Mutating a nanobody against a VapC family toxin from Ignavibacteria

The surface this nanobody covered was mostly helical: a short loop and the helices on either side of it, plus a helical stretch from further along the chain, with hydrophobic side chains lying among charged ones. It belongs to a VapC family toxin from a type II toxin-antitoxin system in Ignavibacteria. All the structures and binding effects here were computed, and none was measured.

Target sequence: MKNKGILIDSDVIIWFLRGKPEVVEKLSILFDSSHLFVSVITITGIFARAKKSEIKIIDDLFTSLGIVEINTKIVKLAGSFINEYRKSSMVEIADDLIAASVKINNLMFFTFNKKHYPMCGNEELL

Starting nanobody: QVQLVETGGGLVQPGGSLRLSCTASGFDFSDSVMTWYRQAPGKQRELVAVIRPIGGDPNYTDSVRGRFTISRDNTKNMVYLQMNSLKPEDTAVYYCNVFPSSSWGQGTQVTVSS

Predicted complex (target, then binder):
Amino acid sequence: MKNKGILIDSDVIIWFLRGKPEVVEKLSILFDSSHLFVSVITITGIFARAKKSEIKIIDDLFTSLGIVEINTKIVKLAGSFINEYRKSSMVEIADDLIAASVKINNLMFFTFNKKHYPMCGNEELL
Amino acid sequence: QVQLVETGGGLVQPGGSLRLSCTASGFDFSDSVMTWYRQAPGKQRELVAVIRPIGGDPNYTDSVRGRFTISRDNTKNMVYLQMNSLKPEDTAVYYCNVFPSSSWGQGTQVTVSS
């Protein structure tokens, strides 16, 4: 597990912001043992839903995480996922971009919404 | 360096109450997520309560919800755990911590026994 970084999905961050004990505990363990990352797609989604009272804790959390940017390799791979999964109502375009980010950057992926990521296998999912 | 000192543990009868205190230093307390954990004999340490710095409600595991209350005093750099309606299964060493630190204090023993 220490060999790869871990990309943290938005649902995990939301539960952390709500102080869910199981998530706070899991993230504490992961911070001690791994390099943690967040996608710019996830950052956008979190700030779109943030309460004013949460801005400081969100900024502090993101300062502690590596940031995964979106580049041409990622968007091309996401495009292929969009084409492959166009009939699935469970897979949004943001999911495709996040999954592509996981694969291009060779990361593990921590999400509670695994059904949104059929393109990710057991070697990627926590 | 993070320093955490827990006090207030003791021996109480079932149904009793205790208030634990935690003095914290070595970090920006007022902007930190503070936690209480407990570790029963032969079990792994488990998080039981979380309090966020601003605007967030405290949160708890189901086993203590409604009985325990976490609070903080940012002027004293202290976090508290009020434990009511104590049960024998609450017997543990209690630790405070700050997310995401892996540095621990010595904890404070709580024993609930008739």
């Amino acid at each position: 597990m220490k060999n790869k970084g871990i990309l943290i999905d938005s649902d995990v961050i939301i539960w952390f912001l709500r102080g869910k004990p199981e998530v706070v505990e899991k993230l504490s363990i992961l911070f001690d043992s791994s390099h943690l990352f967040v996608s710019v797609i996830t950052i956008t989604g979190i700030f779109a839903r943030a309460k004013k009272s949460e801005i400081k804790i969100i900024d502090d959390l993101f300062t502690s995480l590596g940031i995964v940017e979106i580049n041409t390799k990622i968007v091309k791979l996401a495009g292929s996922f969009i084409n492959e999964y166009r009939k699935s109502s469970m897979v949004e375009i943001a999911d495709d971009l996040i999954a592509a980010s996981v694969k291009i950057n060779n990361l593990m992926f921590f999400t509670f919404n695994k059904k949104h990521y059929p393109m990710c296998g057991n070697e990627e999912l926590l | 360096q993070v320093q955490l000192v827990e006090t207030g543990g003791g021996l109480v009868q079932p149904g009793g109450s205790l208030r634990l205190s935690c003095t914290a230093s070595g970090f920006d307390f007022s902007d930190s997520v503070m936690t209480w954990y407990r570790q029963a004999p032969g079990k792994q340490r488990e998080l039981v309560a979380v309090i966020r710095p601003i605007g967030g409600d405290p949160n708890y595991t189901d086993s203590v919800r409604g009985r325990f209350t976490i609070s903080r005093d940012n002027t004293k750099n202290m976090v508290y755990l009020q434990m009511n309606s104590l049960k024998p299964e609450d017997t543990a060493v209690y630790y405070c911590n700050v997310f995401p630190s892996s540095s621990w204090g010595q904890g404070t023993q709580v024993t609930v026994s008739s």

Numbering runs sequentially along each chain, with no antibody scheme applied. Mutations always refer to the binder, and each design was made from the running best and compared with it.

Where R52K/F99L was made, predicted affinity fell sharply. The binder's Arg52, in CDR2, had hydrogen-bonded to the backbone of target Leu17, touched Arg18 and Ile57, and formed a salt bridge with Glu54. Its Phe99, in CDR3, had rested against target Phe16, Val24, Leu27, Ser28 and Phe31. The variant could not be placed reliably, and this design alone could not apportion the loss between the mutations.

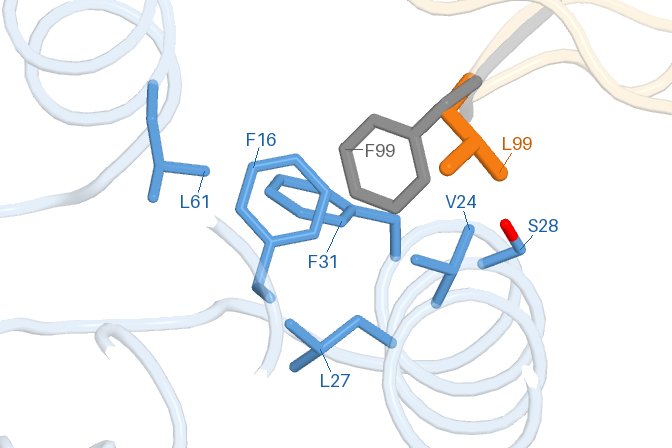
F99L, with the variant laid onto the earlier pose near target Phe16, Val24 and Phe31; the old side chain is gray, the new one orange and target residues blue. Each close-up shows one of several predicted models, with close polar atoms joined by dashes; the description keeps to bonds found in a majority of the models.

For G55D, the predicted call was enhanced binding. The binder's Gly55, in CDR2, had only grazed target Ser53, and the aspartate made no lasting contact, so the contacts did not explain the gain. Replacing glycine can restrict a loop's flexibility, but that is a guess here. This design became the running best.

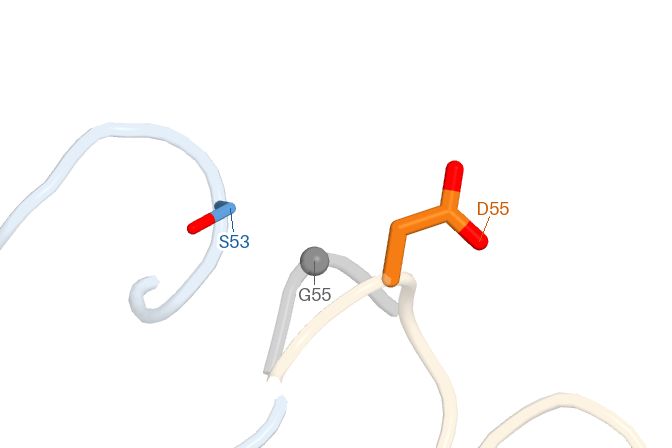
G55D beside target Ser53.

D31F/P100H appeared highly detrimental to predicted binding. The binder's Asp31, in CDR1, had lain against target Lys56, and its Pro100, in CDR3, against target Phe31. One mutation removed a negative charge near a lysine, and the other replaced a compact, rigid residue with a larger polar ring. No dependable pose emerged, and either could have been responsible.

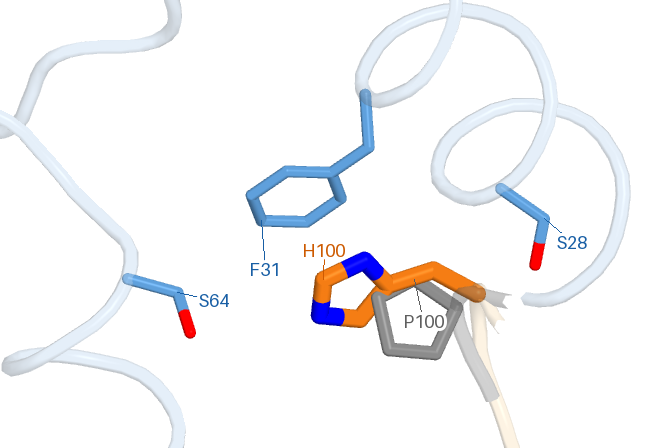
P100H with target Ser28, Phe31 and Ser64.

Taken on its own, I54V appeared to disfavor binding in the model. This CDR2 residue touched target Ser53 both before and after losing a methyl group. Elsewhere, binder Arg52 picked up target Ile57 and the Pro100 backbone hydrogen-bonded to target Ser28, while binder Ser102 lost its contact and hydrogen bond with target Asp32. The longer isoleucine may have filled this spot better.

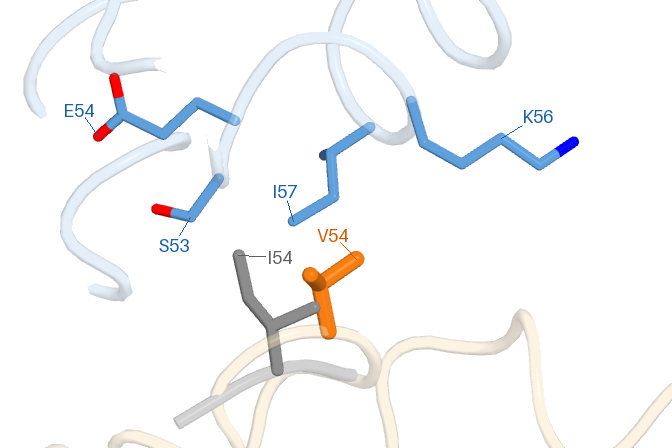
I54V with target Ser53, Lys56 and Ile57.

With R52M, computed affinity climbed a long way. In the running best, binder Arg52 had hydrogen-bonded to the backbone of target Leu17 while lying against Arg18. Methionine gave up both interactions and settled against Leu17 and Gly19, and binder Ser102 lost its packing with target Asp32. My reading is that a long, neutral side chain suited this spot better than a positive charge, which was costly to bury beside another arginine. R52M was carried forward with G55D.

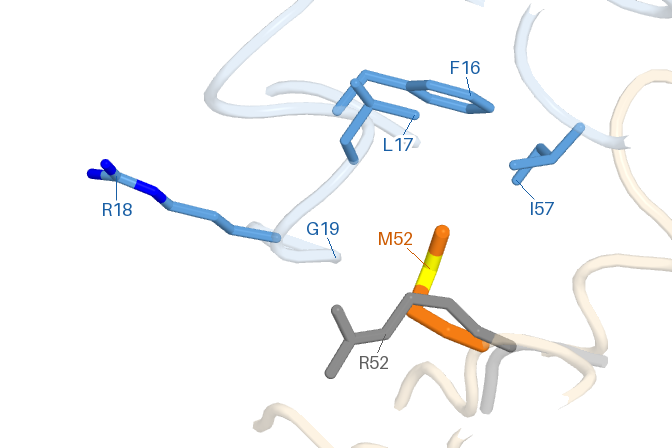
R52M with target Leu17, Arg18 and Gly19.

The prediction for F99I was much weaker binding. The binder's Phe99 had spanned the largely hydrophobic patch made by target Phe16, Val24, Leu27, Ser28 and Phe31, and with isoleucine the complex had no well-defined arrangement. Isoleucine is also hydrophobic, but it is shorter and branches near the backbone, so it probably could not cover what the flat ring had.

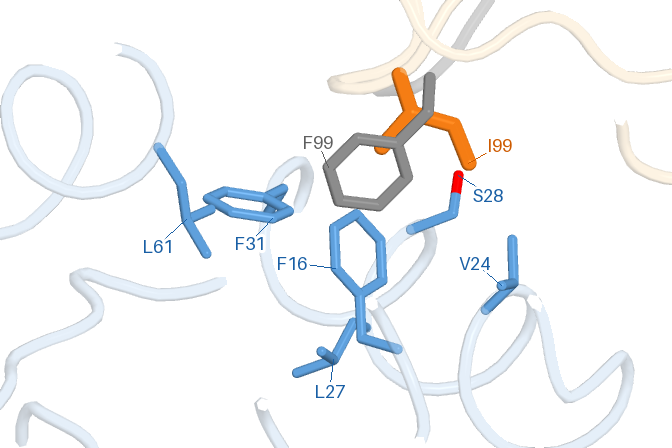
F99I with target Phe16, Val24, Leu27 and Phe31.

V50H looked very damaging to modelled binding. The binder's Val50, in CDR2, had fitted against target Gly19, Pro21 and Val24, where the short loop runs into a helix. The histidine variant could not be positioned with any certainty. A bigger, more polar ring was plausibly a poor match for that close, nonpolar fit.

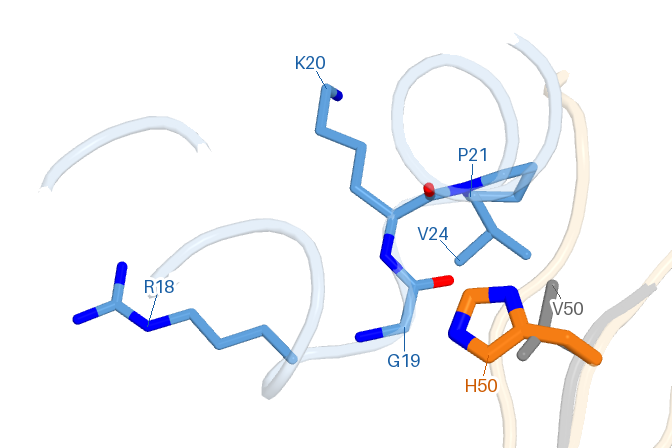
V50H, with the variant laid onto the earlier pose near target Gly19, Pro21 and Val24.

By itself, T35L was predicted to be about binding-neutral. Threonine and leucine at this CDR1 position both only brushed target Val24, so the extra hydrophobic bulk apparently found little to do. The running best kept Thr35.

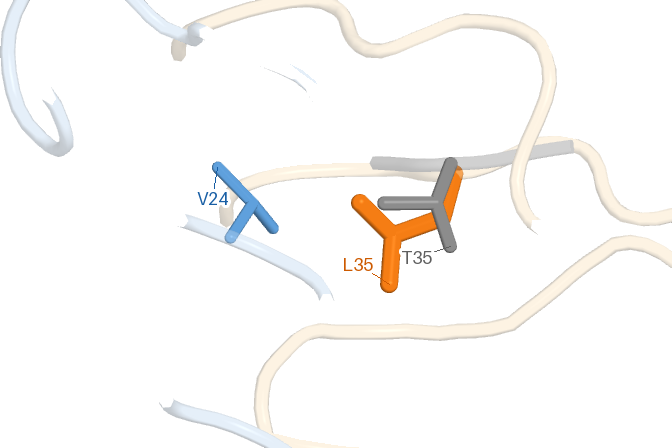
T35L beside target Val24.

When F99L was made alone, expected affinity dropped steeply. The model gave no trustworthy pose to replace the one with binder Phe99 on the patch around target Phe16 and Phe31. Leucine branches further out than isoleucine yet also failed, which pointed to the ring's size and shape. This mutation may have been enough to account for the earlier R52K/F99L result, leaving Lys52 unjudged.

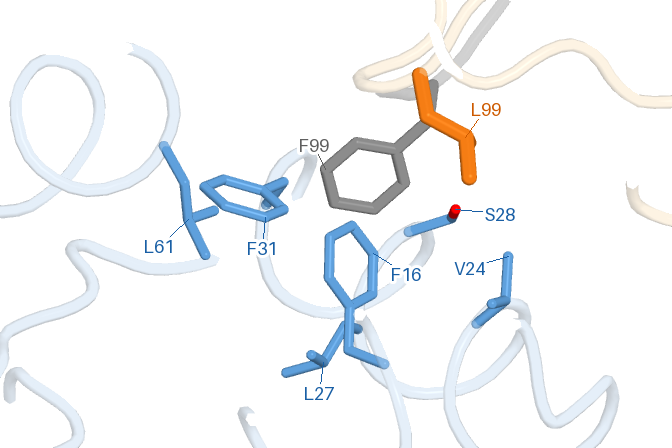
F99L with target Phe16, Val24, Leu27 and Phe31.

P53A came out with reduced predicted binding. Proline and alanine at this CDR2 position both touched target Ile57, so the loss was not evident from the contacts. Proline may have helped by offering more nonpolar surface or by holding the loop in shape.

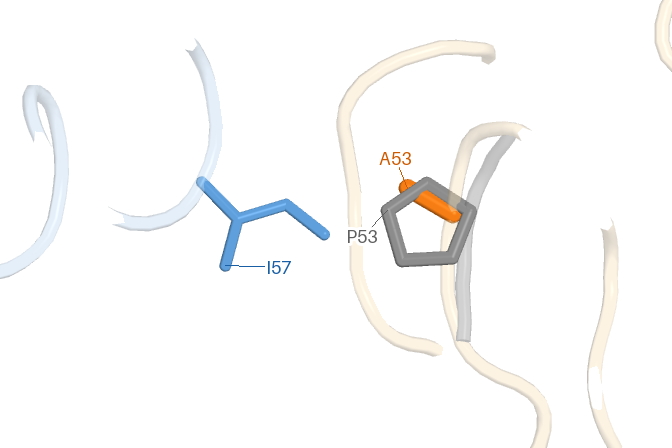
P53A beside target Ile57.

F99Y appeared detrimental to binding in the calculation. The tyrosine kept target Phe16, Val24, Leu27 and Ser28 but lost Phe31. Binder Pro100 gained contact with target Ser28, and binder Ser101 hydrogen-bonded to that serine, without making up the difference. Keeping a ring probably explained why the loss was milder than with leucine or isoleucine, while the hydroxyl seemed to sit awkwardly in a hydrophobic site.

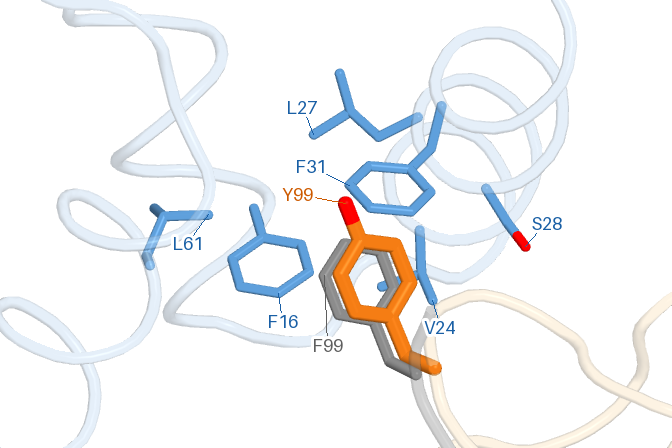
F99Y with target Phe16, Ser28 and Phe31.

Taken together, D31E/N59Y appeared to disfavor modelled binding strongly. The binder's Asp31 had touched target Lys56, while its Asn59, in CDR2, had hydrogen-bonded to the backbone of target Arg18 and lain against Gly19 and Pro21. The variant's placement was unreliable. Putting a bulky tyrosine against that loop looked the more disruptive change, though neither mutation was isolated.

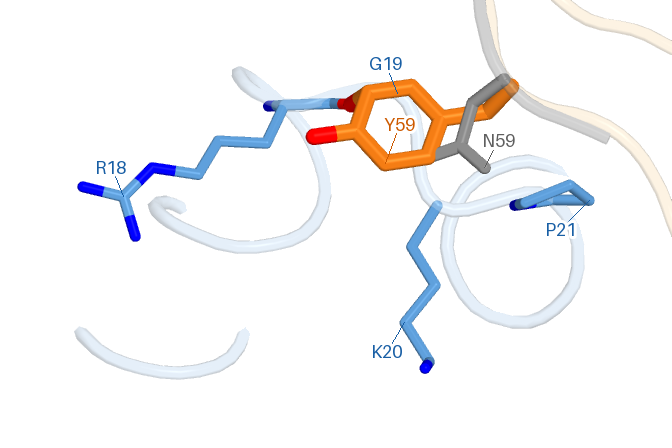
N59Y with target Arg18, Gly19 and Pro21.

Where D31S/D55S was made, predicted affinity rose. Binder Ser31 still touched target Lys56, and binder Ser55, like the aspartate before it, only skimmed target Ser53. Binder Ile54 now reached target Lys56 too, while Met52 lost target Gly19. Shedding negative charge may have helped near a helix that carries target Glu54 and Asp60, but neither serine could be credited separately. Both were carried into the new running best.

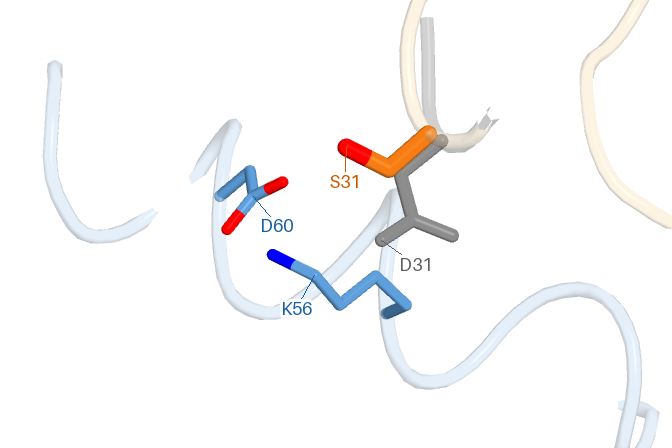
D31S with target Lys56 and Asp60.

The computed verdict on F99E was greatly reduced binding. Glutamate still touched target Phe16 and Val24 and hydrogen-bonded to Ser28, but lost Leu27 and Phe31. Binder Leu47 let go of target Val24, and Val50 of Gly19 and Pro21. New contacts, including a salt bridge from binder Asp28 to target Lys56, did not compensate. A charge in this hydrophobic patch was probably costly, on top of the missing ring.

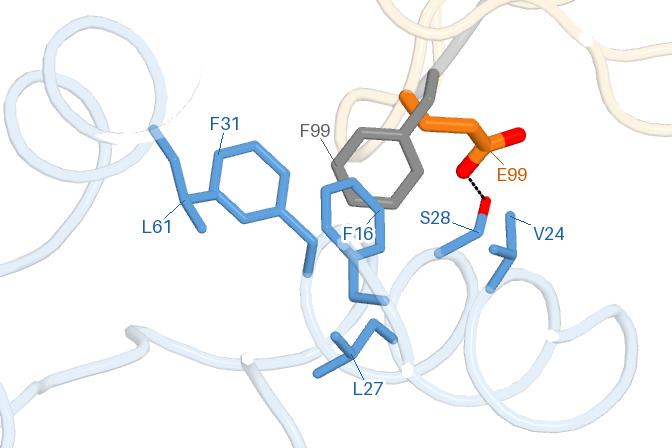
F99E with target Phe16, Val24, Ser28 and Phe31.

I54V/N59Q looked very harmful to predicted binding. Binder Val54 kept target Ser53 but no longer reached Lys56. Binder Gln59 stayed against target Gly19 and Pro21 but lacked the hydrogen bond to the Arg18 backbone. Binder Met52 regained target Gly19 as Val50 lost it, and Phe99 lost target Val24. I54V had already been unfavorable alone, so the longer amide at 59 may have added to the damage but could not take all the blame.

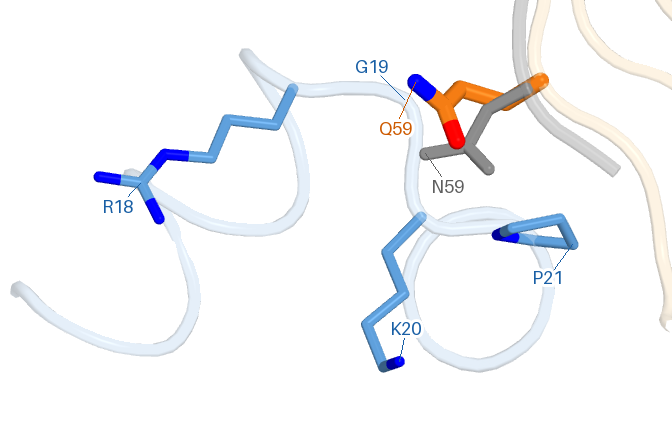
N59Q with target Arg18, Gly19 and Pro21.

As a pair, V50D/P100W was predicted to disfavor binding heavily. The nanobody took up a different pose. Binder position 50 left target Gly19, Pro21 and Val24 for Ile57 and Asp60, bringing like charges close together, and position 100 left target Phe31 for Arg18. Either the new charge or the large indole could have upset the original fit.

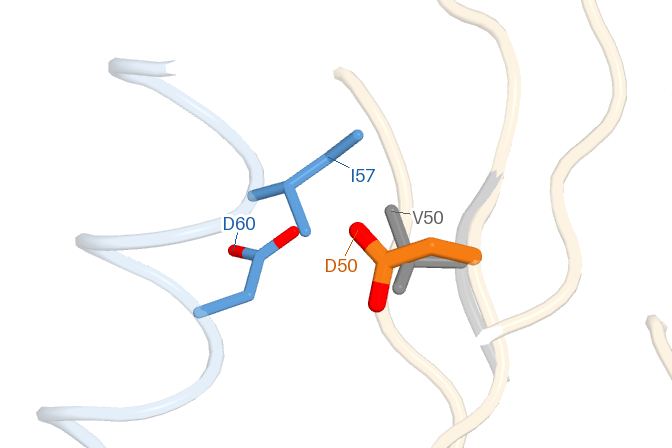
V50D, with the old binder laid onto the new pose near target Ile57 and Asp60.

With F99V, modelled affinity fell a long way. Of the target residues that the phenylalanine had covered, valine kept only Phe16. Binder Val50 also lost target Gly19 and Pro21, and Ile54 lost Lys56, although Asn59 gained a hydrogen bond to the target's Gly19 backbone. Valine seemed too small to span the patch, and the effect apparently spread to CDR2.

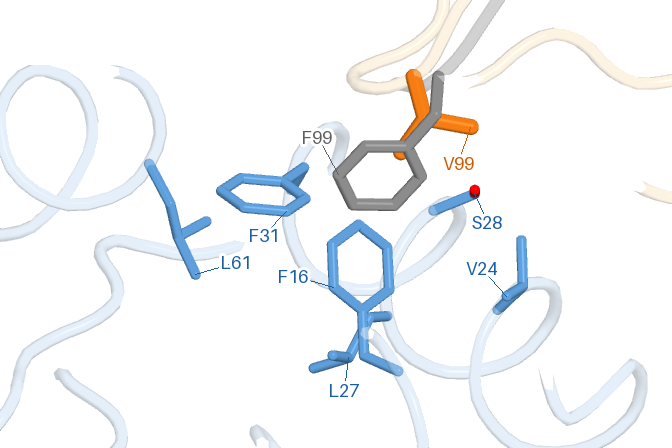
F99V with target Phe16, Val24, Leu27 and Phe31.

For T35L/M52S, the predicted call was far weaker binding. Binder Leu35 again hardly met target Val24, while Ser52 lost methionine's contact with target Leu17 and found no stable replacement. Binder Ser31 gained a hydrogen bond to target Asp60, but Leu47 lost its backbone hydrogen bond with target Glu25, Val50 lost Pro21, and Phe99 lost Val24. Since T35L had been about neutral in an earlier background, the short, polar serine was the likelier cause.

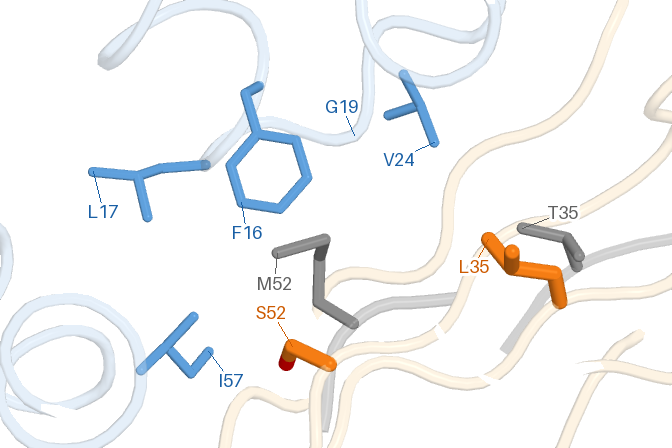
T35L/M52S with target Leu17, Gly19 and Val24.

P100Y appeared unfavorable for computed binding. Tyrosine touched target Phe31 just as proline had, while binder Ile54 lost target Lys56. The local contacts explained little, though proline may have helped shape CDR3 immediately after Phe99.

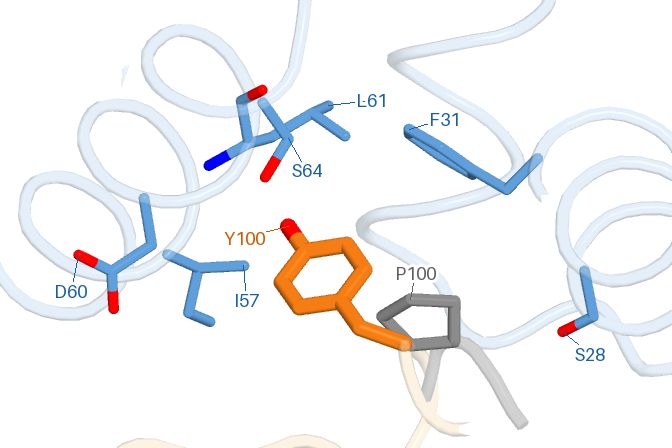
P100Y with target Ser28, Phe31 and Leu61.

The overall best was the design that came out of D31S/D55S, which differed from the start by D31S/R52M/G55S. It was predicted to bind far better than the starting nanobody, and its interface was modelled with confidence.

Final sequence: QVQLVETGGGLVQPGGSLRLSCTASGFDFSSSVMTWYRQAPGKQRELVAVIMPISGDPNYTDSVRGRFTISRDNTKNMVYLQMNSLKPEDTAVYYCNVFPSSSWGQGTQVTVSS

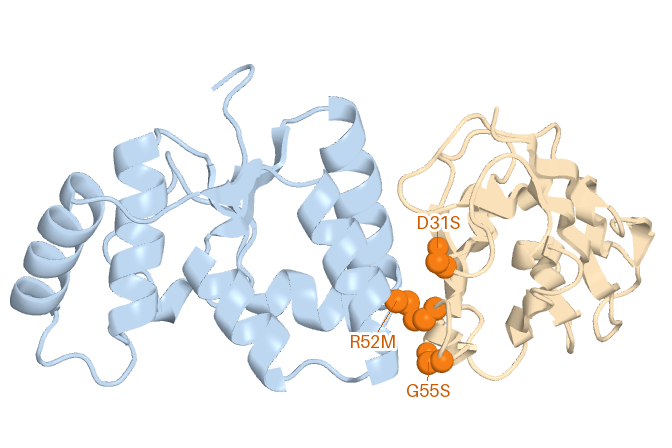
The final complex, with the target pale blue, the binder pale orange and the side chains that differ from the start as orange spheres.

So what does this target want from a binder? Most clearly, the predictions favored phenylalanine at binder position 99, covering target Phe16, Val24, Leu27, Ser28 and Phe31. Tyrosine was worse there, and aliphatic or acidic replacements were far worse. At 52 they favored methionine, long and uncharged, against target Leu17, where arginine did much less well and serine probably did too.

Around those positions, they favored keeping the binder's small, nonpolar Val50 against target Gly19, Pro21 and Val24, Pro53 against Ile57, Ile54 against Ser53 and Lys56, and Pro100 against Phe31. Binder Asn59, with its hydrogen bond to the target's Arg18 backbone, also looked worth keeping, though it was only changed in pairs. The serines at 31 and 55 were favored together, and 35 tolerated leucine. Framework residues Tyr37, Leu47 and Thr61 covered target Pro21, Val24 and Glu25 between them but were never varied.

The predictions argued against shrinking the hydrophobic side chains that meet the target, adding bulk at 50 or 100, and placing charge at 50, 52 or 99. They also gave no reason to trade close nonpolar contact for extra hydrogen bonds or salt bridges, since several designs gained those and were still expected to bind less well.